# Fitting a nanobody to a Christiangramia lipocalin-like protein

How can one binder satisfy aromatic side chains, exposed backbone and charges of both signs at once? That is the problem posed by this site on a lipocalin-like protein from Christiangramia, where strands meet loops.

Target sequence: MRKLIILFVASIFLSSCSSSDDSLLIVDLTVDSLSGTWKMTDAYVSPGGETTWQTVENGREYTFSPNGNFNATQDECPTGTYNLDLDENTLSFTCTNDTESMRSFRVVSITESEMEISYIGCIEACIYRYRKQ

Starting nanobody: QVKLQESGGGLVQPGESLTLSCAVSVRLDILRSVGWYRQAPGKQREMVASISRSGRTNYLDSVKGRFTVSRDNTKNTVKLQMNSLKPEDTAIYYCNAFTEENYNFDHYWGQGTQVTVSS

All structures and binding effects here are computational estimates, untested by experiment. Numbering runs sequentially along each chain, without an antibody scheme. Substitutions are always in the binder, and each variant is compared with the template, the best design so far.

## N58K

Problem: If the template acquires N58K, which way does binding move?

Solution: Upward, most likely. In CDR2, lysine packs against target I123 as asparagine does. Its longer hydrocarbon stem may suit that nonpolar neighbor better. N58K is carried forward.

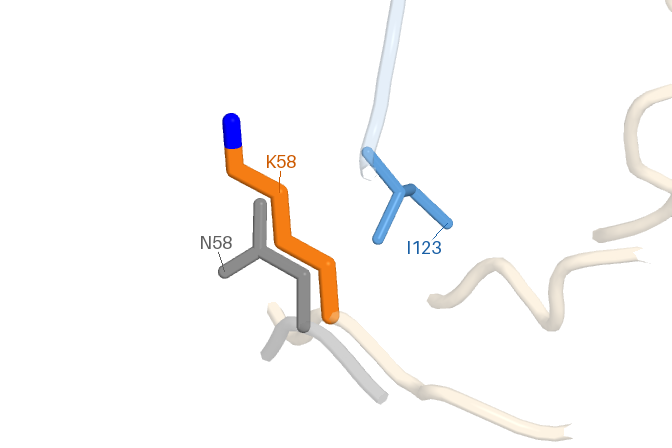
N58K beside target I123, with the old side chain gray, the new one orange and target residues blue. These views use one predicted model apiece and draw its polar contacts as dashes; the description keeps to bonds found in a majority of the models.

## R32S/R56K/F98E/D106M

Problem: Suppose R32S/R56K/F98E/D106M is introduced. What happens to binding?

Solution: It probably weakens. In CDR1, serine loses arginine's hydrogen bonds to the backbone of target S46 and A125 and its packing on C122 and C126. Binder E98 trades packing for a hydrogen bond to target Y119. New packing by binder K56 and M106 apparently cannot compensate.

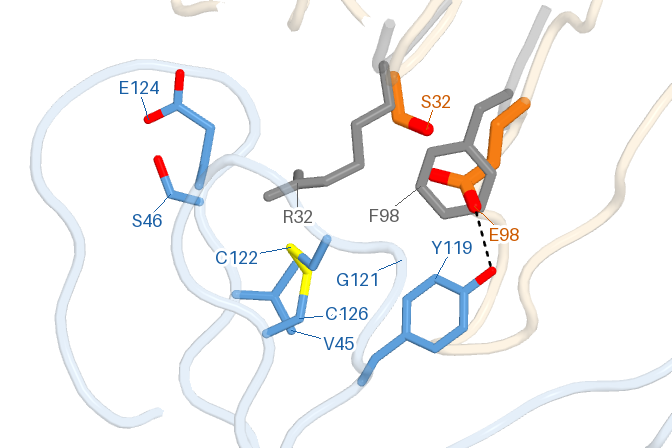
R32S and F98E near target S46, Y119, C122 and C126.

## S52T

Problem: Gain, loss or no change from S52T?

Solution: A large predicted loss, with no reliable placement of the binder. Binder S52 packs on target I123 and hydrogen-bonds to E124. Threonine keeps the hydroxyl, but its added methyl may not fit this template's arrangement.

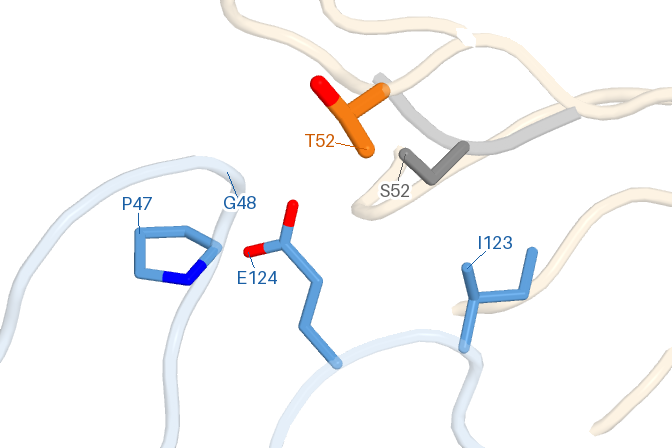
S52T near target P47, I123 and E124.

## R32Q/S50L/E100R/Y103G

Problem: Is R32Q/S50L/E100R/Y103G a downgrade?

Solution: Yes, a steep one by prediction, and the binding geometry becomes uncertain. Glycine removes the CDR3 ring that covers target M40, A43, V56 and Y128. That is a plausible cause, though the other substitutions may contribute.

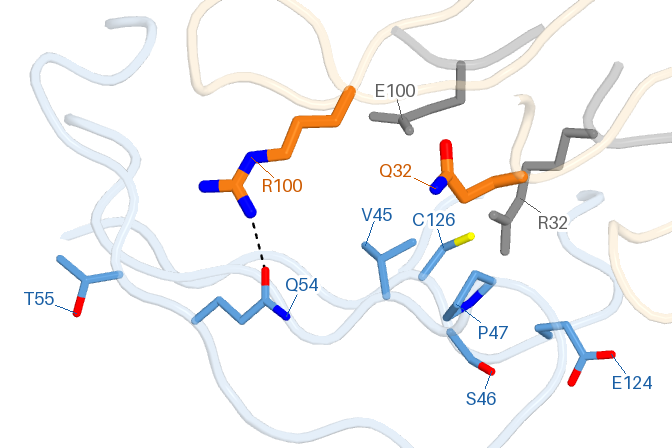
R32Q and E100R near target V45, S46 and C126.

## I51L

Problem: With I51L, which way does binding move?

Solution: Downward, most likely. Both isomers merely graze target I123, so local contacts explain little. Elsewhere, binder W109 loses its packing on target M102, perhaps through a small shift.

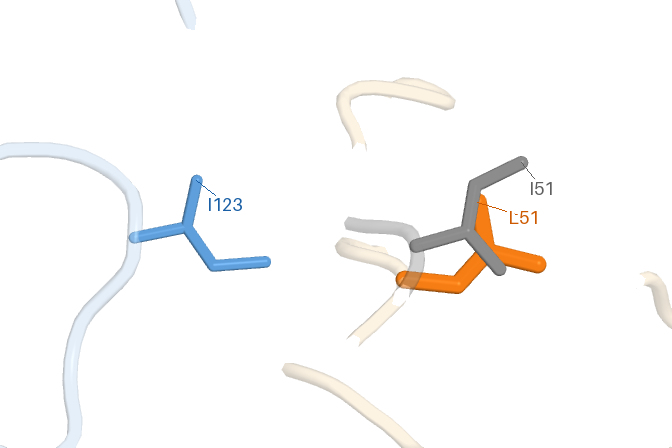
I51L beside target I123.

## S50T/R56G/F98P/Y103R

Problem: What happens to binding after S50T/R56G/F98P/Y103R?

Solution: It probably weakens greatly, and no dependable complex emerges. Binder F98 gives up the ring resting on target Y119 and C122, while position 103 brings charge to a largely nonpolar patch. Either could be costly.

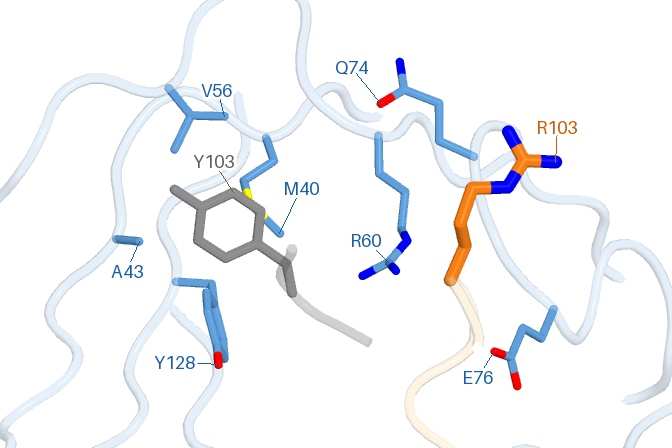
Y103R, overlaid on the template's pose, near target M40, A43, V56 and Y128.

## R32Y/N104A/D106N/H107F

Problem: Gain, loss or no change from R32Y/N104A/D106N/H107F?

Solution: A large computed loss, leaving the binder's position unresolved. Alanine and phenylalanine cannot reproduce the side-chain hydrogen bonds that N104 and H107 offer target R60 and Y119. Tyrosine's own effect cannot be separated out.

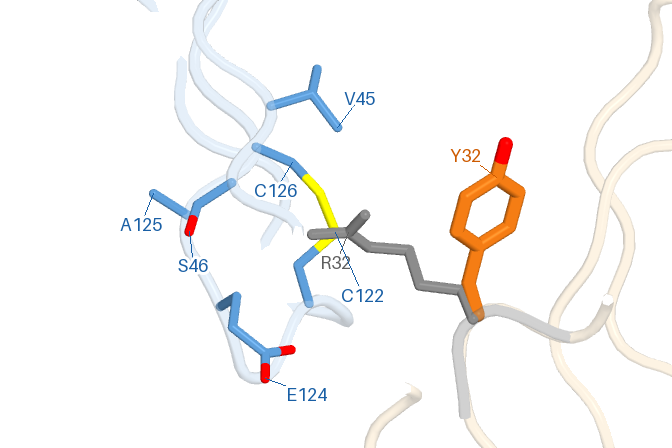
R32Y, overlaid on the template's pose, near target S46, C122 and C126.

## S33V/S50Y/K58V/F105Y

Problem: Should S33V/S50Y/K58V/F105Y count as a downgrade?

Solution: Yes, a severe predicted one, without a trustworthy pose. Three substitutions reshape the surface around target I123, possibly crowding it. The fourth adds a hydroxyl to the binder ring lying against target F105, Y119 and Y128.

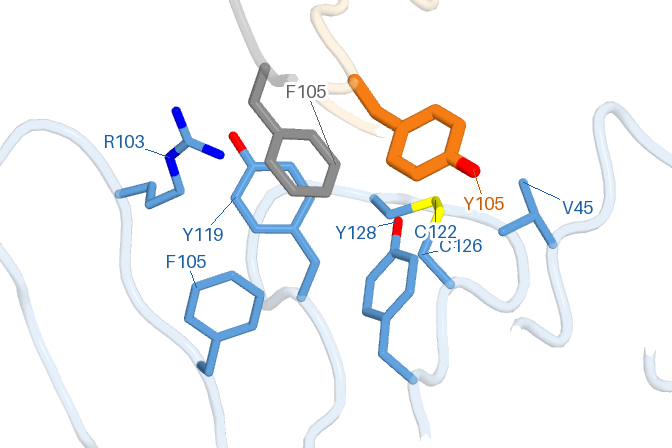
F105Y near target F105, Y119 and Y128.

## Y103W

Problem: If the template acquires Y103W, where does binding go?

Solution: Sharply downward, most likely, with no convincing placement. Tryptophan is still aromatic, so this lone substitution suggests that the patch formed by target M40, A43, V56 and Y128 selects for tyrosine's size or shape.

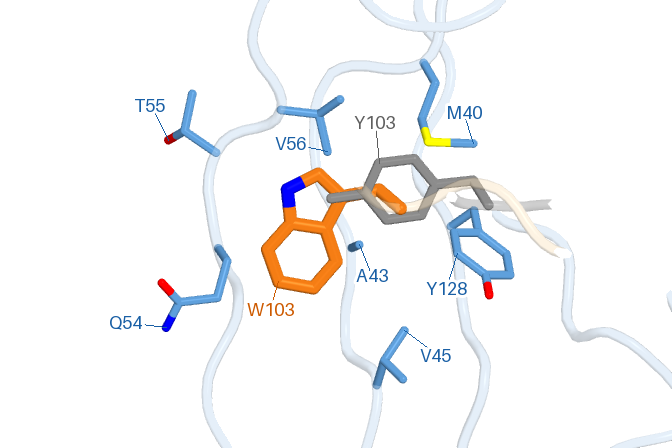
Y103W near target M40, A43, V56 and Y128.

## R32L/I51L/R56L/N104E

Problem: Suppose R32L/I51L/R56L/N104E is introduced. How does binding respond?

Solution: It probably weakens. Binder L32 touches target V45 but forfeits arginine's backbone hydrogen bonds. Binder E104 forms a salt bridge with target R60, yet also approaches the like-charged D75. I51L is already unfavorable alone.

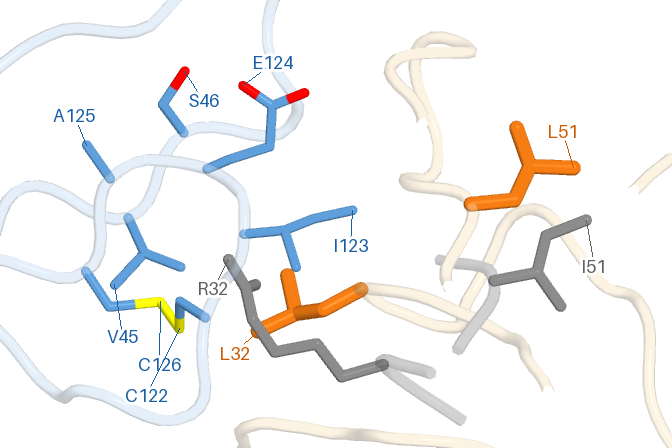
R32L and I51L near target V45, S46 and I123.

## S50V/S54N/E100G/F105Y

Problem: Gain, loss or no change from S50V/S54N/E100G/F105Y?

Solution: A heavy predicted loss, with the docking left in doubt. Asparagine may disturb the hydrogen bond from binder S54 to target E124, and glycine may loosen CDR3.

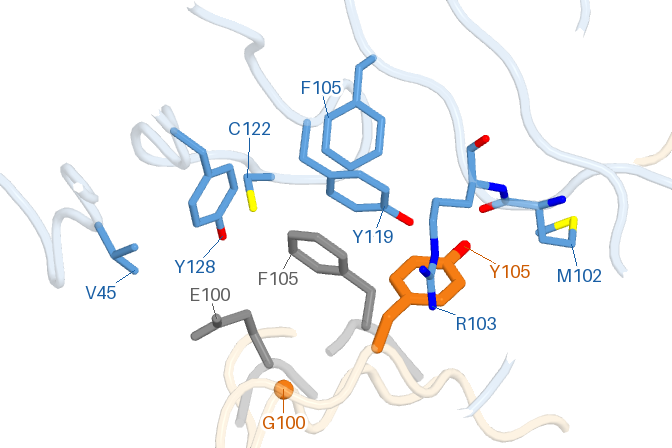
F105Y and E100G, overlaid on the template's pose, near target V45, F105 and Y119.

## S52V/K58F/F98W/F105Y

Problem: Is S52V/K58F/F98W/F105Y a step down?

Solution: Yes, a long one by prediction, and no credible pose is found. Valine removes the hydroxyl that bonds to target E124, while larger rings may crowd target I123 and Y119.

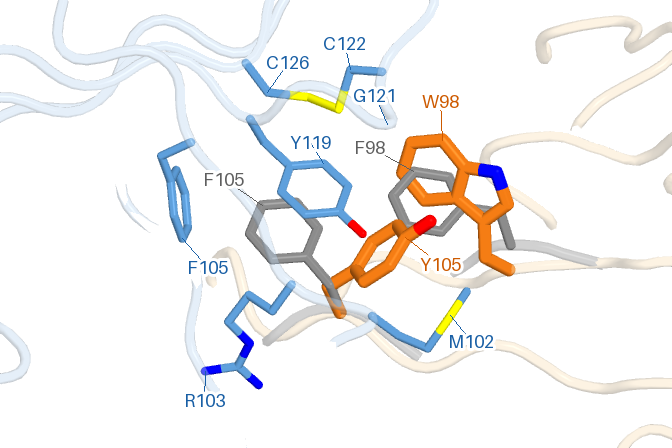
F105Y and F98W, overlaid on the template's pose, near target F105, Y119 and C122.

## R32G/S33F/E100I/F105Y

Problem: Which way does R32G/S33F/E100I/F105Y move binding?

Solution: Far downward, most likely, with the binder's orientation unclear. Glycine has no side chain to reach target S46 and A125. F105Y again accompanies a large drop, but is never tested alone.

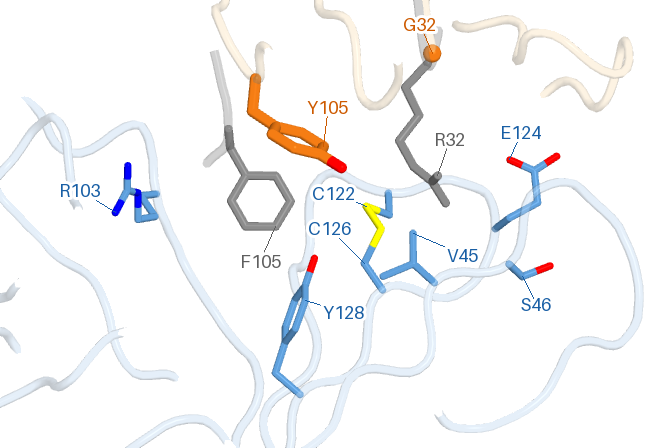
F105Y and R32G, overlaid on the template's pose, near target S46, C126 and Y128.

## R32Y/S54R/R56Y/F105E

Problem: Suppose R32Y/S54R/R56Y/F105E is introduced. What happens to binding?

Solution: It likely improves greatly. Binder Y32 keeps arginine's contacts, adds packing on target V45 and P47, and gains a hydrogen bond to the E124 backbone. Binder R54 bonds to the backbone of target G48, Y56 packs on G48 and E124, and S52 switches its hydrogen bond from E124 to the P47 backbone.

Binder E105 forms salt bridges with target R60 and R103, charges that phenylalanine cannot pair with. R32Y also appears in an earlier, much poorer variant, so context seems to matter. All four substitutions enter the template, sharing the credit.

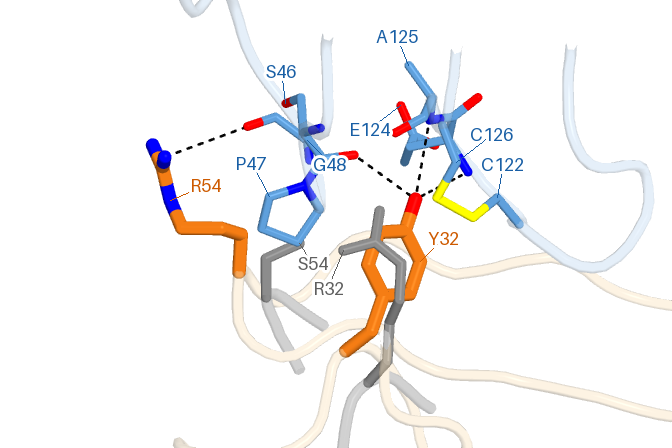
R32Y and S54R near target S46, P47, G48 and E124.

## F98L

Problem: Gain, loss or no change from F98L?

Solution: Essentially no predicted change. Leucine keeps the packing on target Y119 and C122 but loses C126, suggesting that a ring is dispensable here. Binder E105 loses target R60 and F105 while gaining Y128. The template stays.

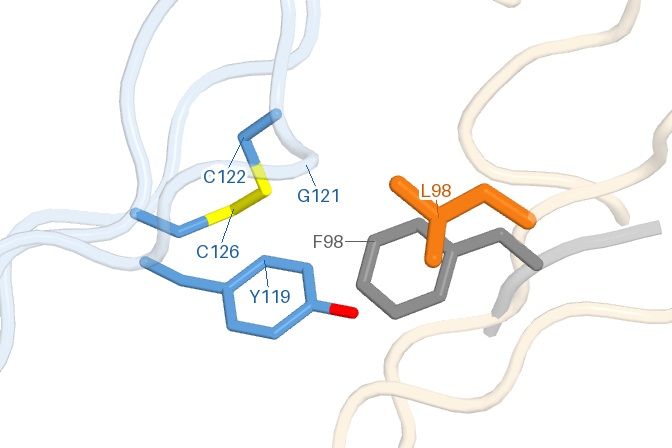
F98L near target Y119, C122 and C126.

## S50W/E100I/E105Q/D106H

Problem: Is S50W/E100I/E105Q/D106H a downgrade?

Solution: Yes, a major predicted one, in a different pose. Binder W50 meets target P47, G48 and T51 instead of I123, and neutral Q105 loses both salt bridges. Added bulk and lost charge may together displace the binder.

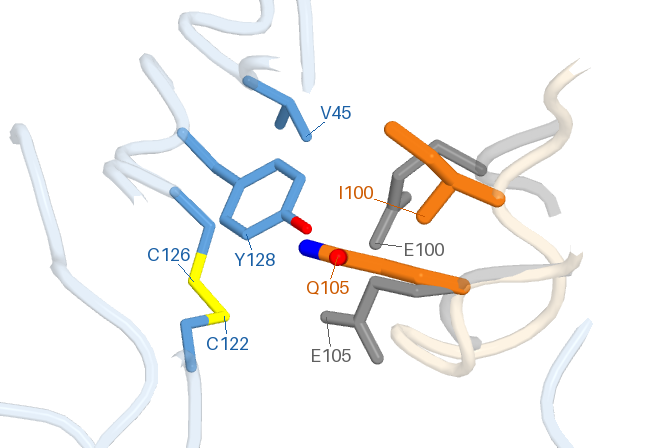
E105Q and E100I near target V45, C126 and Y128, with the template laid onto the variant's pose.

## V34T/S52T/F98L/E100V

Problem: If the template acquires V34T/S52T/F98L/E100V, which way does binding move?

Solution: Upward, most likely. Binder V100 keeps glutamate's contact with target V45 and adds C126, a sensible setting for a nonpolar side chain. Binder T34 makes no stable target contact, and L98 behaves as before.

S52T, very costly earlier, now preserves serine's contacts, perhaps because the hydroxyl's partner has become the target P47 backbone. No single substitution can claim the gain, and all four are kept.

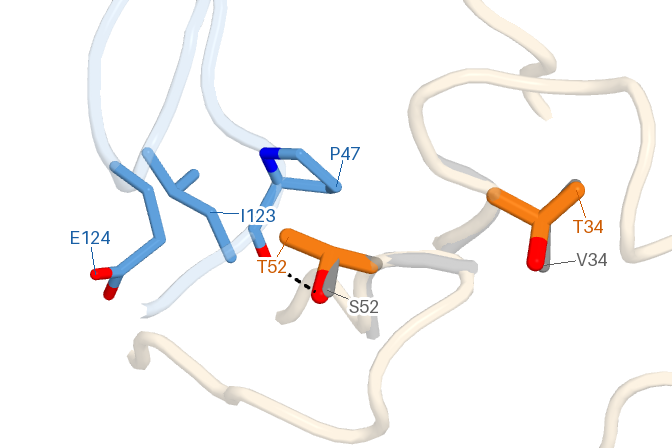
S52T and V34T, with target P47, I123 and E124.

## R54V/V100R/Y103R/E105Y

Problem: What happens to binding after R54V/V100R/Y103R/E105Y?

Solution: It probably weakens greatly, and the complex cannot be modeled reliably. Arginines replace two residues that pack on target V45, tyrosine removes the acid near target R103, and valine lacks arginine's hydrogen-bonding groups for target G48. Any of these could contribute.

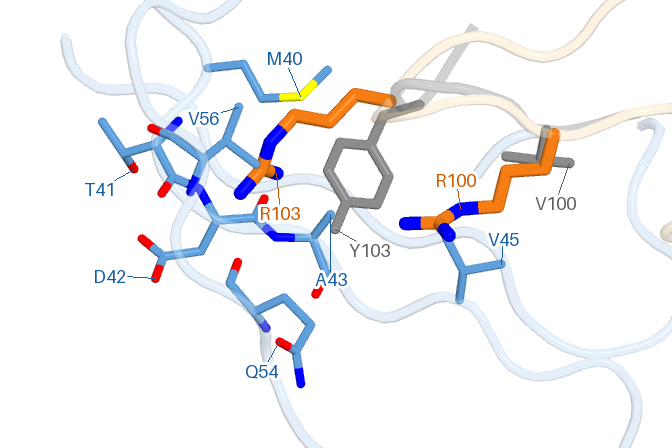
Y103R and V100R, overlaid on the template's pose, near target M40, A43, V45 and V56.

## The resulting design

The best design carries R32Y/V34T/S52T/S54R/R56Y/N58K/F98L/E100V/F105E. It is predicted to bind far better than the starting nanobody, through a confidently modeled interface.

Final sequence: QVKLQESGGGLVQPGESLTLSCAVSVRLDILYSTGWYRQAPGKQREMVASITRRGYTKYLDSVKGRFTVSRDNTKNTVKLQMNSLKPEDTAIYYCNALTVENYNEDHYWGQGTQVTVSS

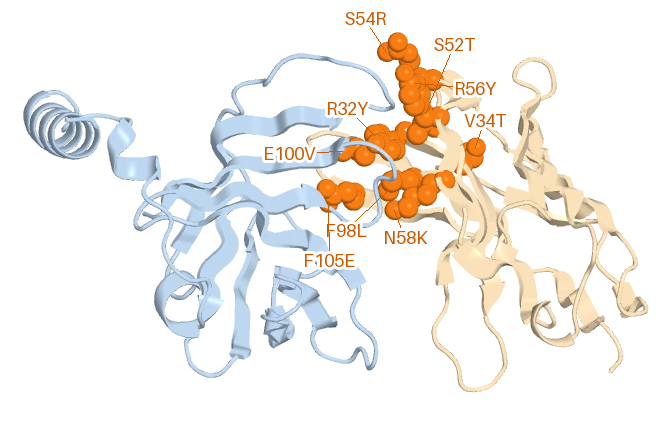
The final complex, with the target pale blue, the binder pale orange and side chains that differ from the start as orange spheres.

## What this target wants

The predictions favor two binder tyrosines. Y103 covers target M40, A43, V45, V56 and Y128. Y32, introduced with its CDR2 and CDR3 partners, combines packing with hydrogen bonds to the backbone of target S46, E124 and A125.

In CDR2, they favor small hydroxyl residues at 50 and 52 and lysine at 58 around target I123, with arginine at 54 and tyrosine at 56 along target P47 and G48. In CDR3, nonpolar side chains at 98 and 100 suit target Y119, V45 and the cysteines. Binder N104 and H107 supply hydrogen bonds to target R60 and Y119. Binder E105 ends up hydrogen-bonded to target R103 and Y128, without its earlier salt bridges.

The predictions argue against replacing binder Y103, even with tryptophan, and against leucine at 51. Bulk at 50, tiny residues at 32 and tyrosine at 105 appear only in poorer variants, though always alongside other changes. As S52T shows, a substitution's predicted effect can depend on its surroundings.